# Fitting a nanobody to the helix and strand edge of YgiN

How can a binder grip a surface that is greasy in one place and charged all around it? This site on the quinol monooxygenase YgiN, from Actinomycetes, sets a leucine and a proline among arginines and glutamates, beside a strand whose backbone offers hydrogen bonds. Every structure and outcome here comes from a computer model, with no laboratory test behind it.

Target sequence: MNDTSGRHYLVLAEYLPEEGRTAEVLALLGELAEASRAEPGNLGYRFHRDAERPDRILIVEHYTDAAAFQAHRDSEHFRRIGAGRILPLLAERTVTAYEGPV

Starting nanobody: QVQLQESGGGLVQAGGSLRLSCAASGSTFIIVLMGWYRQAPGKEREFVAGILWDGFTTYADSVKGRFTISRDNDTVYLQMNSLKPEDTAVYYCAATYLLDPATDRIRKYWGQGTQVTVSS

Predicted structure:
Amino acid sequence: MNDTSGRHYLVLAEYLPEEGRTAEVLALLGELAEASRAEPGNLGYRFHRDAERPDRILIVEHYTDAAAFQAHRDSEHFRRIGAGRILPLLAERTVTAYEGPV
Amino acid sequence: QVQLQESGGGLVQAGGSLRLSCAASGSTFIIVLMGWYRQAPGKEREFVAGILWDGFTTYADSVKGRFTISRDNDTVYLQMNSLKPEDTAVYYCAATYLLDPATDRIRKYWGQGTQVTVSS
């Protein structure tokens, strides 16, 4: 395992908000992104609307390693905003994580 | 098939209380979130309260301090105190299931709703 190098742990999340809730989810993602970027192990957090399916949102997150992503998922801001406010507005969600060299 | 069965709605005077319940059945997938939503005539359905599998709760600002959500296995409850006429709505239970832990894939399922009417 490459245990000390600049690890790049890529997370791709796709959200499908409930009908009519896309703008609200995007606003909440702005709040979550700001807090997530302040995490020691976060290297980037961006979110995008799908140009062909505009109710779908792709979130691209970068972390130093899997432990940093777990710390993100355990954070107060993720629990309050991600689980507490965004998740109730979602019809569907998928998340895929990739380990790779920097 | 996932089924959500709500009960406990009815007519109550302002200041009164009601307790809603909702039982989820028909699946062995883990429920990661159970919640209550409401829709008044002519308005969009809005979130009211939710509870995660680990007990974390969240509430809409309009009901904080008056409503309490709780969960016992696959049954969720909403204790509604100090009810106001503006709480009048159809209340829907929803459950979000984890369909695939490898991709953290979730999907929300809905109950049919129960009417709550608060008279002045």

Residues are numbered sequentially along each chain, not by an antibody scheme. Mutations are always in the nanobody, and each design is made from and compared with the incumbent, the best design so far.

## The helical surface and the strand beside it

What happens with L33R, D104W and K108Q? The nanobody's Leu33 rests on target Leu87 and Pro88, and its Asp104 pairs with Arg73 and Arg93 while touching Val95. Lys108 forms a salt bridge with target Glu18 and hydrogen-bonds to the backbone of Pro88, Leu90 and Ala91. By the model, this design is far less likely to bind. No reliable pose emerges, so the blame cannot be divided.

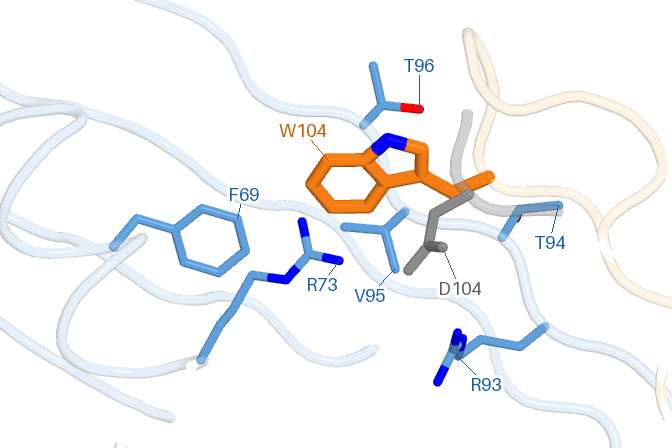
D104W near target Arg73, Arg93 and Val95, overlaid on the starting pose, with the old side chain gray, the new one orange and target residues blue. Dashes in these pictures mark polar contacts in a single prediction; some don't hold up in repeat predictions, and the text doesn't count them.

How do D54L, F56L and K108G fare? In CDR2, Asp54 pairs with target Arg79 and Phe56 lies against it, while Lys108 holds Glu18. Binding becomes much less likely in the model, which cannot place the nanobody with confidence. Giving up salt bridges on both sides of the site may be too costly.

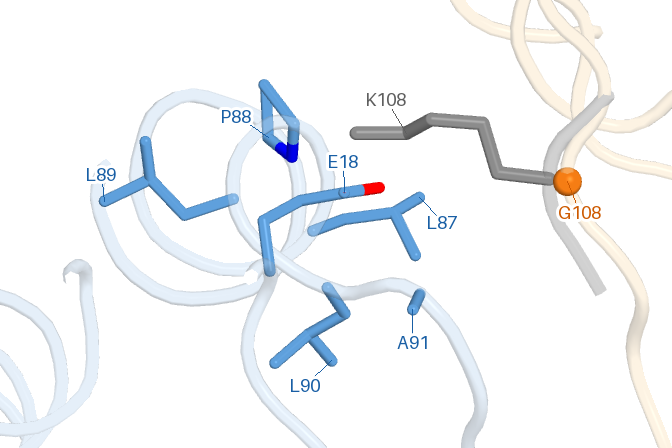
K108G near target Glu18, Pro88 and Ala91, overlaid on the starting pose.

What about D104W with I106T? Asp104 pairs with target Arg73 and Arg93, and Ile106 leans on Glu92 and Arg93, bonding backbone to backbone with the latter. The model rates this design far less likely to bind. Trp104 touches Arg73 and Val95 but cannot form salt bridges, and Thr106 keeps only the backbone bond. Bulk at 104 or lost packing at 106 could be responsible.

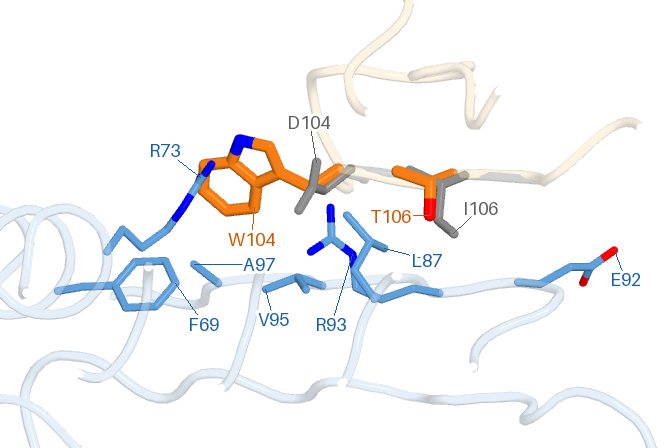
D104W and I106T beside target Arg73, Glu92, Arg93 and Val95.

What follows from F56W and K108M? Phe56 covers target Arg79, and Lys108 reaches Glu18 and the nearby backbone. The predicted chance of binding drops sharply, with no dependable pose. Methionine has roughly lysine's reach without its charged tip, a plausible cause, though the larger ring at 56 may contribute.

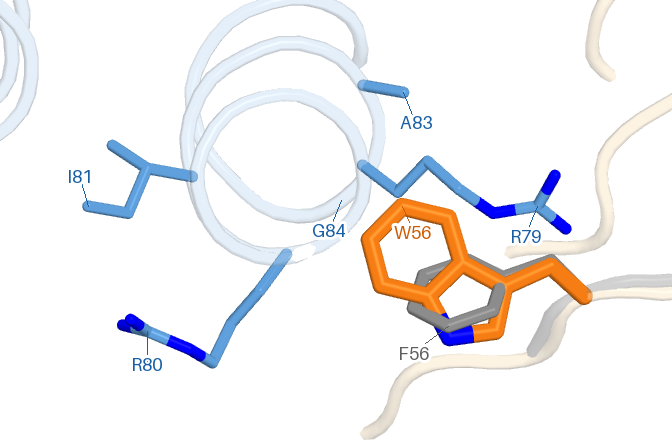
F56W near target Arg79, Ala83 and Gly84, overlaid on the starting pose.

How does the site take L33W and K108L? Leu33 sits on target Leu87 and Pro88, and Lys108 pairs with Glu18. This design is much less likely to bind, by the model. Trp33 touches the same residues, but the nanobody's Thr58 loses its hydrogen bond to target Gly84. Leu108 keeps the backbone bond to Ala91 and touches Glu18 and Leu90, yet such packing probably cannot replace lysine's polar bonds.

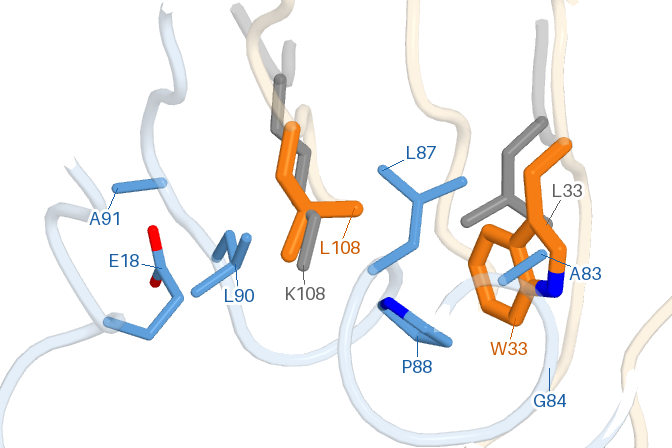
K108L and L33W with target Glu18, Leu87, Pro88 and Leu90.

## CDR2 at the helix, CDR3 at the strand

What do D54N, I106R and R107I do? Asp54 pairs with target Arg79, Ile106 lies against Glu92 and Arg93, and Arg107 pairs with Glu92. The model finds binding far less likely and settles on no trustworthy pose. The mutations remove charge partners and could bring Arg106 close to target Arg93, so electrostatic mismatch is a reasonable guess.

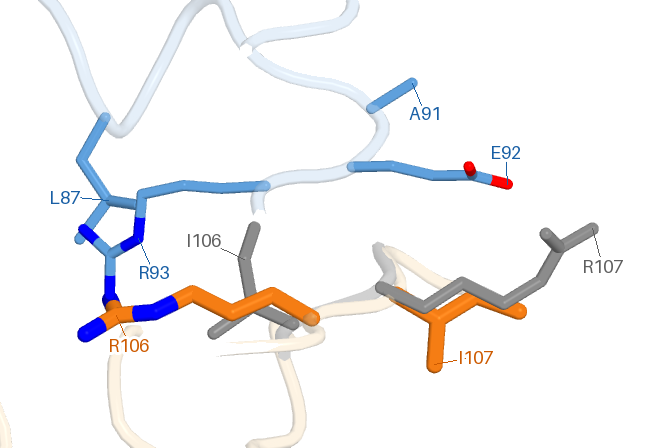
I106R and R107I near target Glu92 and Arg93, overlaid on the starting pose.

What comes of D54W and I106E? Asp54 is the partner of target Arg79, and Ile106 contacts Glu92 and Arg93. By the model, the design is less likely to bind. Trp54 lies on Arg79 and Ala83, and Glu106 gains a salt bridge to Arg93, but the nanobody's Asp104 loses its own. The new pair seems merely to displace an existing one.

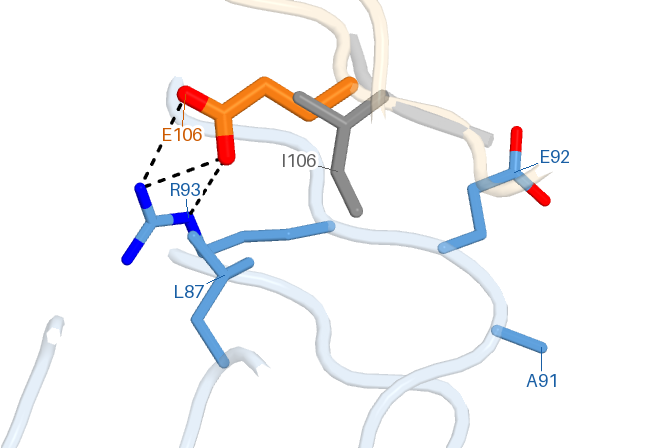
I106E beside target Glu92 and Arg93.

How about T103N, R105G and K108R? Thr103 bonds through its backbone to target Val95, Arg105 touches Thr94, and Lys108 holds Glu18. Modelled binding is far less likely, and the pose is uncertain. Glycine may loosen the loop or arginine may fit poorly, but neither is tested alone.

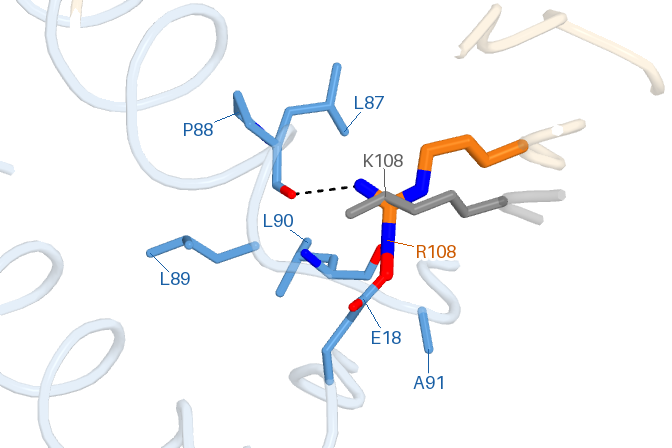
K108R near target Glu18, Pro88, Leu90 and Ala91.

Where do L33Q and D54S lead? Leu33 covers target Leu87 and Pro88, while Asp54 pairs with Arg79. This design is much less likely to bind, according to the model. Gln33 keeps only Leu87, and Ser54 has no lasting contact. A polar amide is probably a poor cover for that greasy patch.

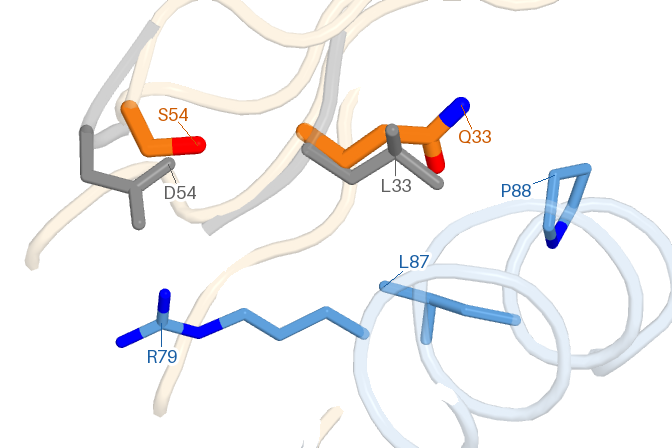
L33Q and D54S with target Arg79, Leu87 and Pro88.

What is the effect of D104G and I106A? Asp104 pairs with target Arg73 and Arg93, and Ile106 rests on Glu92 and Arg93. The design is more likely to bind, by the model, and becomes the incumbent with both mutations. Gly104 only grazes the strand, while Ala106 still touches Arg93 and keeps the backbone bond. The nanobody's Arg107 now lies against Glu92, though Trp110 leaves Glu18. Smaller side chains may let the loop settle better, and the Asp104 salt bridges appear dispensable.

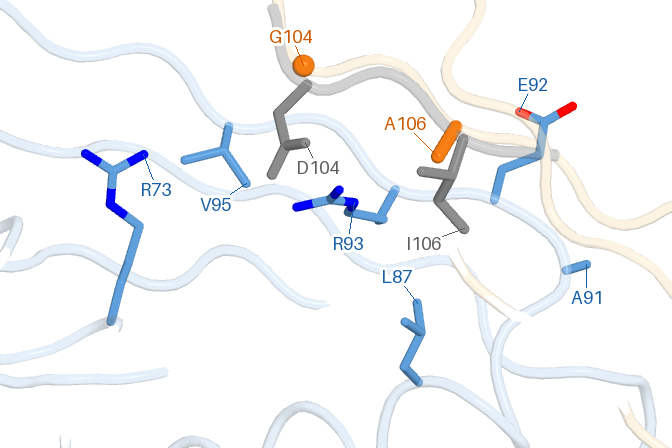
I106A and D104G beside target Arg73, Glu92, Arg93 and Val95.

## The strand edge and the surrounding loops

What do L33W and T103Q bring? Leu33 lies on target Leu87 and Pro88, and Thr103 bonds to the Val95 backbone. The model makes binding far less likely. Those contacts persist and Gln103 adds a hydrogen bond to Thr96, but Thr58 again loses its bond to target Gly84. Both designs with Trp33 show that loss, suggesting that the big ring displaces its neighbors.

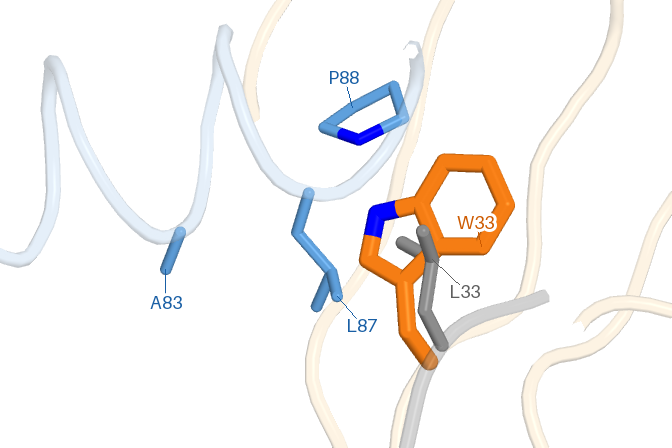
L33W with target Ala83, Leu87 and Pro88.

What happens with W53D, R105F and A106L? Trp53 has no regular target contact, Arg105 now pairs with target Glu92 and touches Thr94, and Ala106 meets Arg93. Binding is more likely in the model, and all these mutations pass into the new incumbent. Phe105 lies across Glu92 and Thr94, Leu106 keeps the packing and backbone bond at Arg93, and Trp110 returns to Glu18. Nonpolar cover for the strand may help, though Asp53 could matter even without touching the target.

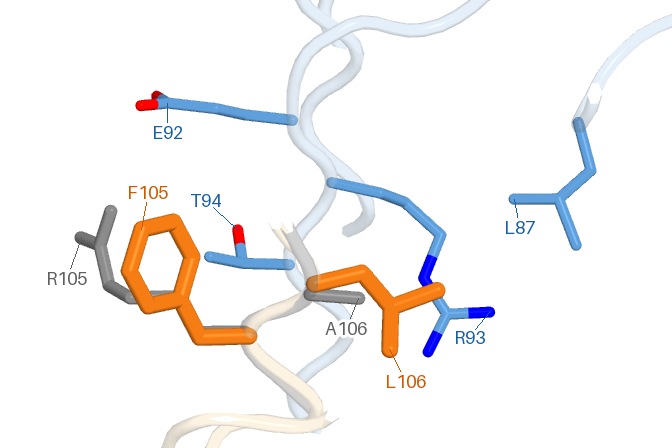
A106L and R105F against target Glu92, Arg93 and Thr94.

How do D54F and G104S compare? Asp54 pairs with target Arg79, and the Gly104 backbone bonds to Arg93. By the model, the design is about as likely to bind as the incumbent, which stays. Ser104 adds a hydrogen bond to Arg93 and touches Val95, whereas Phe54 makes no stable contact and Phe56 leaves Arg79. Either gains offset losses, or the Arg79 contacts matter little.

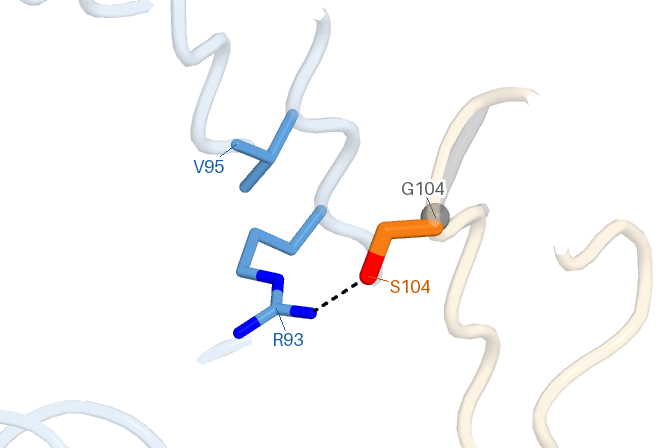
G104S beside target Arg93 and Val95.

What about I30P and D100N? Neither Ile30 in CDR1 nor Asp100 in CDR3 touches the target consistently. The model finds this design more likely to bind, so it takes over as incumbent with both mutations. The new residues also stay clear of the target, leaving the gain unexplained by contacts. A change in loop shape or stiffness is possible.

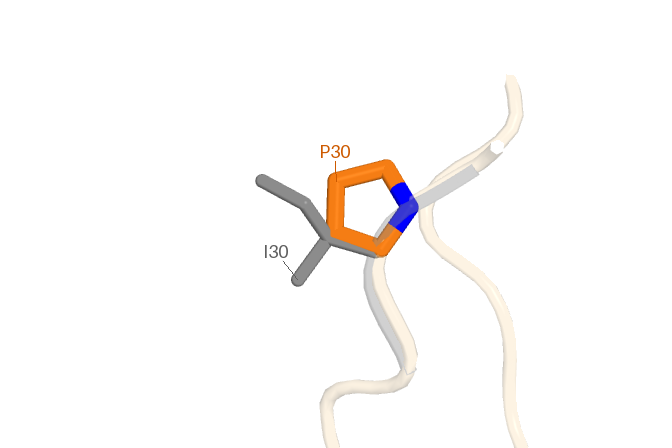
I30P, with no target residue near enough to be drawn.

What do T103I and F105W change? Thr103 bonds to the backbone of target Val95, and Phe105 covers Glu92 and Thr94. The predicted likelihood of binding is essentially unchanged, and the incumbent remains. Ile103 keeps the backbone bond and touches Thr96, while Trp105 stays on Thr94 and hydrogen-bonds to Glu92. These similar side chains seem to do much the same job.

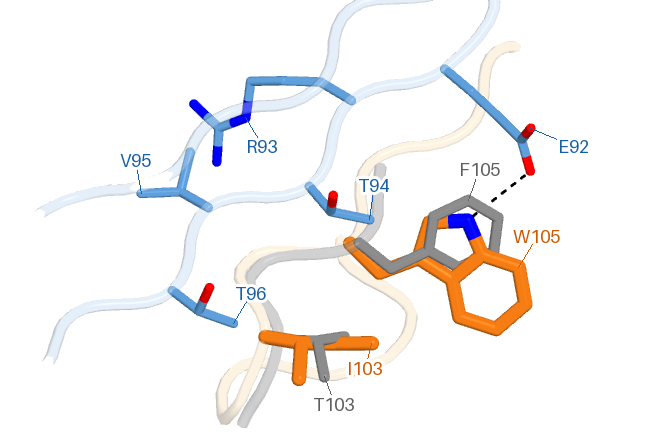
F105W and T103I along target Glu92, Thr94, Val95 and Thr96.

## The charged rim and its neighbors

What results from L33D, F105Y and R107N? Leu33 covers target Leu87 and Pro88, Phe105 lies on Glu92 and Thr94, and Arg107 pairs with Glu92. The design is far less likely to bind, by the model. Asp33 turns to target Arg93, Tyr105 hydrogen-bonds to Glu92, and Asn107 scarcely reaches the strand. The backbone bond to Val95 passes from Thr103 to Gly104, suggesting that the loop slips as the greasy contact and the Glu92 salt bridge go.

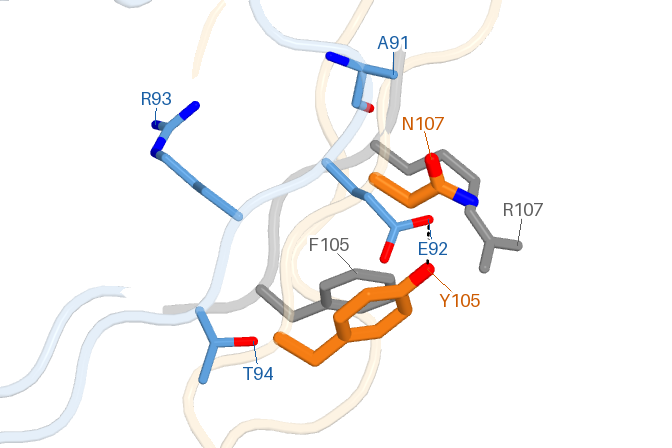
F105Y and R107N near target Ala91, Glu92 and Thr94.

How do G104Y and F105D fare? The Gly104 backbone bonds to target Arg93, and Phe105 covers Glu92 and Thr94. In the model, binding becomes much less likely. Tyr104 reaches Arg73 and Asp105 bonds to the Val95 backbone, but Thr103 loses its own bond there. Bulk at 104, or an acid near Glu92, may disturb the strand pairing.

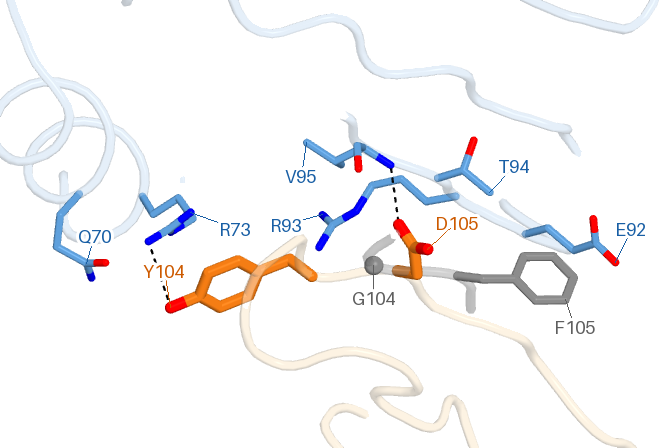
G104Y and F105D with target Arg73, Glu92, Arg93 and Val95.

What follows from F56G, T58N and R107E? Phe56 rests on target Arg79, Thr58 touches Gly84, and Arg107 pairs with Glu92. The model judges the design less likely to bind. Asn58 still touches Gly84, but Gly56 loses contact and Glu107 sits close to Glu92. Repulsion between those acids probably contributes.

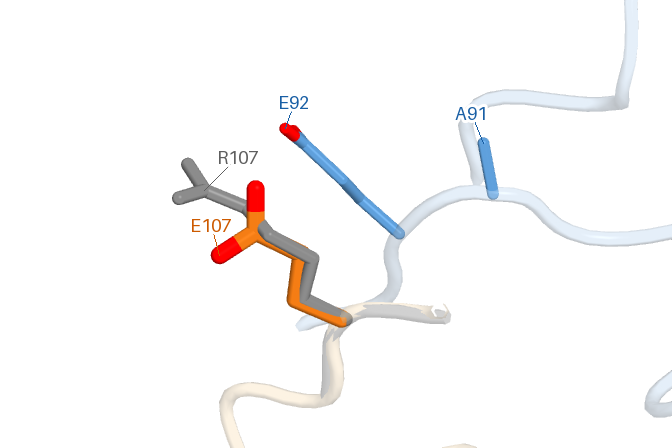
R107E beside target Ala91 and Glu92.

What comes of D54Y and K108R? Asp54 pairs with target Arg79, while Lys108 holds Glu18 and the backbone of Pro88, Leu90 and Ala91. By the model, this design is far less likely to bind. Tyr54 only brushes the helix. Arg108 keeps the salt bridge but loses the Leu90 bond, and the nanobody's Tyr37 stops packing on Pro88. Since phenylalanine at 54 is tolerated alongside G104S, arginine's broader tip is the likelier cause.

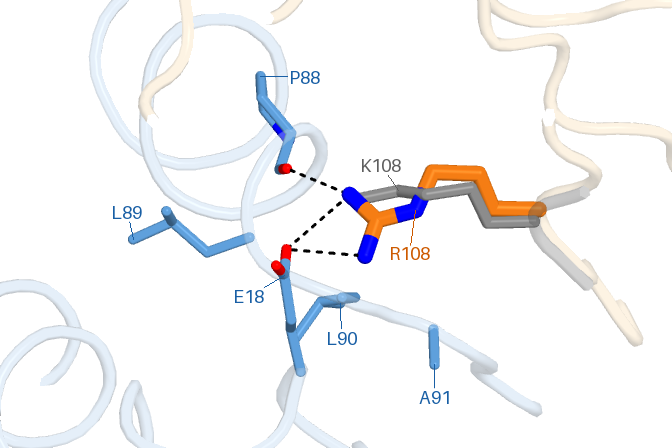
K108R with target Glu18, Pro88, Leu90 and Ala91.

## What this target asks of a binder

The best design carries I30P, W53D, D100N, D104G, R105F and I106L. Its interface is confidently predicted, and by the model it is far more likely to bind than the starting nanobody.

Final nanobody: QVQLQESGGGLVQAGGSLRLSCAASGSTFPIVLMGWYRQAPGKEREFVAGILDDGFTTYADSVKGRFTISRDNDTVYLQMNSLKPEDTAVYYCAATYLLNPATGFLRKYWGQGTQVTVSS

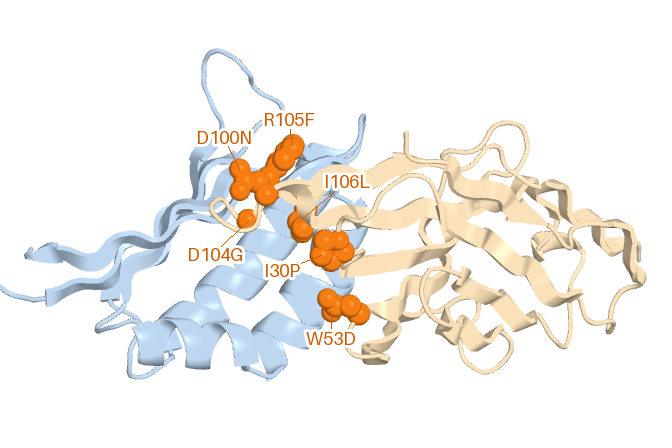
The final complex, with the target pale blue, the nanobody pale orange and side chains that differ from the start as orange spheres.

The predictions favor keeping the nanobody's Leu33 on target Leu87 and Pro88, supported by Tyr37 and Phe47, and keeping Lys108 between target Glu18 and the backbone of Pro88 and Leu90. Every design that replaces Leu33 or Lys108 is far less likely to bind in the model, although each also carries other mutations.

Along the strand, they favor CDR3 backbone bonds to target Val95, Arg93 and Ala91. The preferred side chains are glycine or serine at 104, phenylalanine or tryptophan at 105, a nonpolar residue such as leucine at 106, and arginine at 107 facing target Glu92. Asp54 and Phe56 remain at target Arg79, though those contacts look less essential.

The predictions argue against bulky or polar residues at 33, large rings at 104, acids near target Glu92, and any substitute tried for Lys108, even arginine. An extra salt bridge or hydrogen bond seems worth little if it unsettles this arrangement.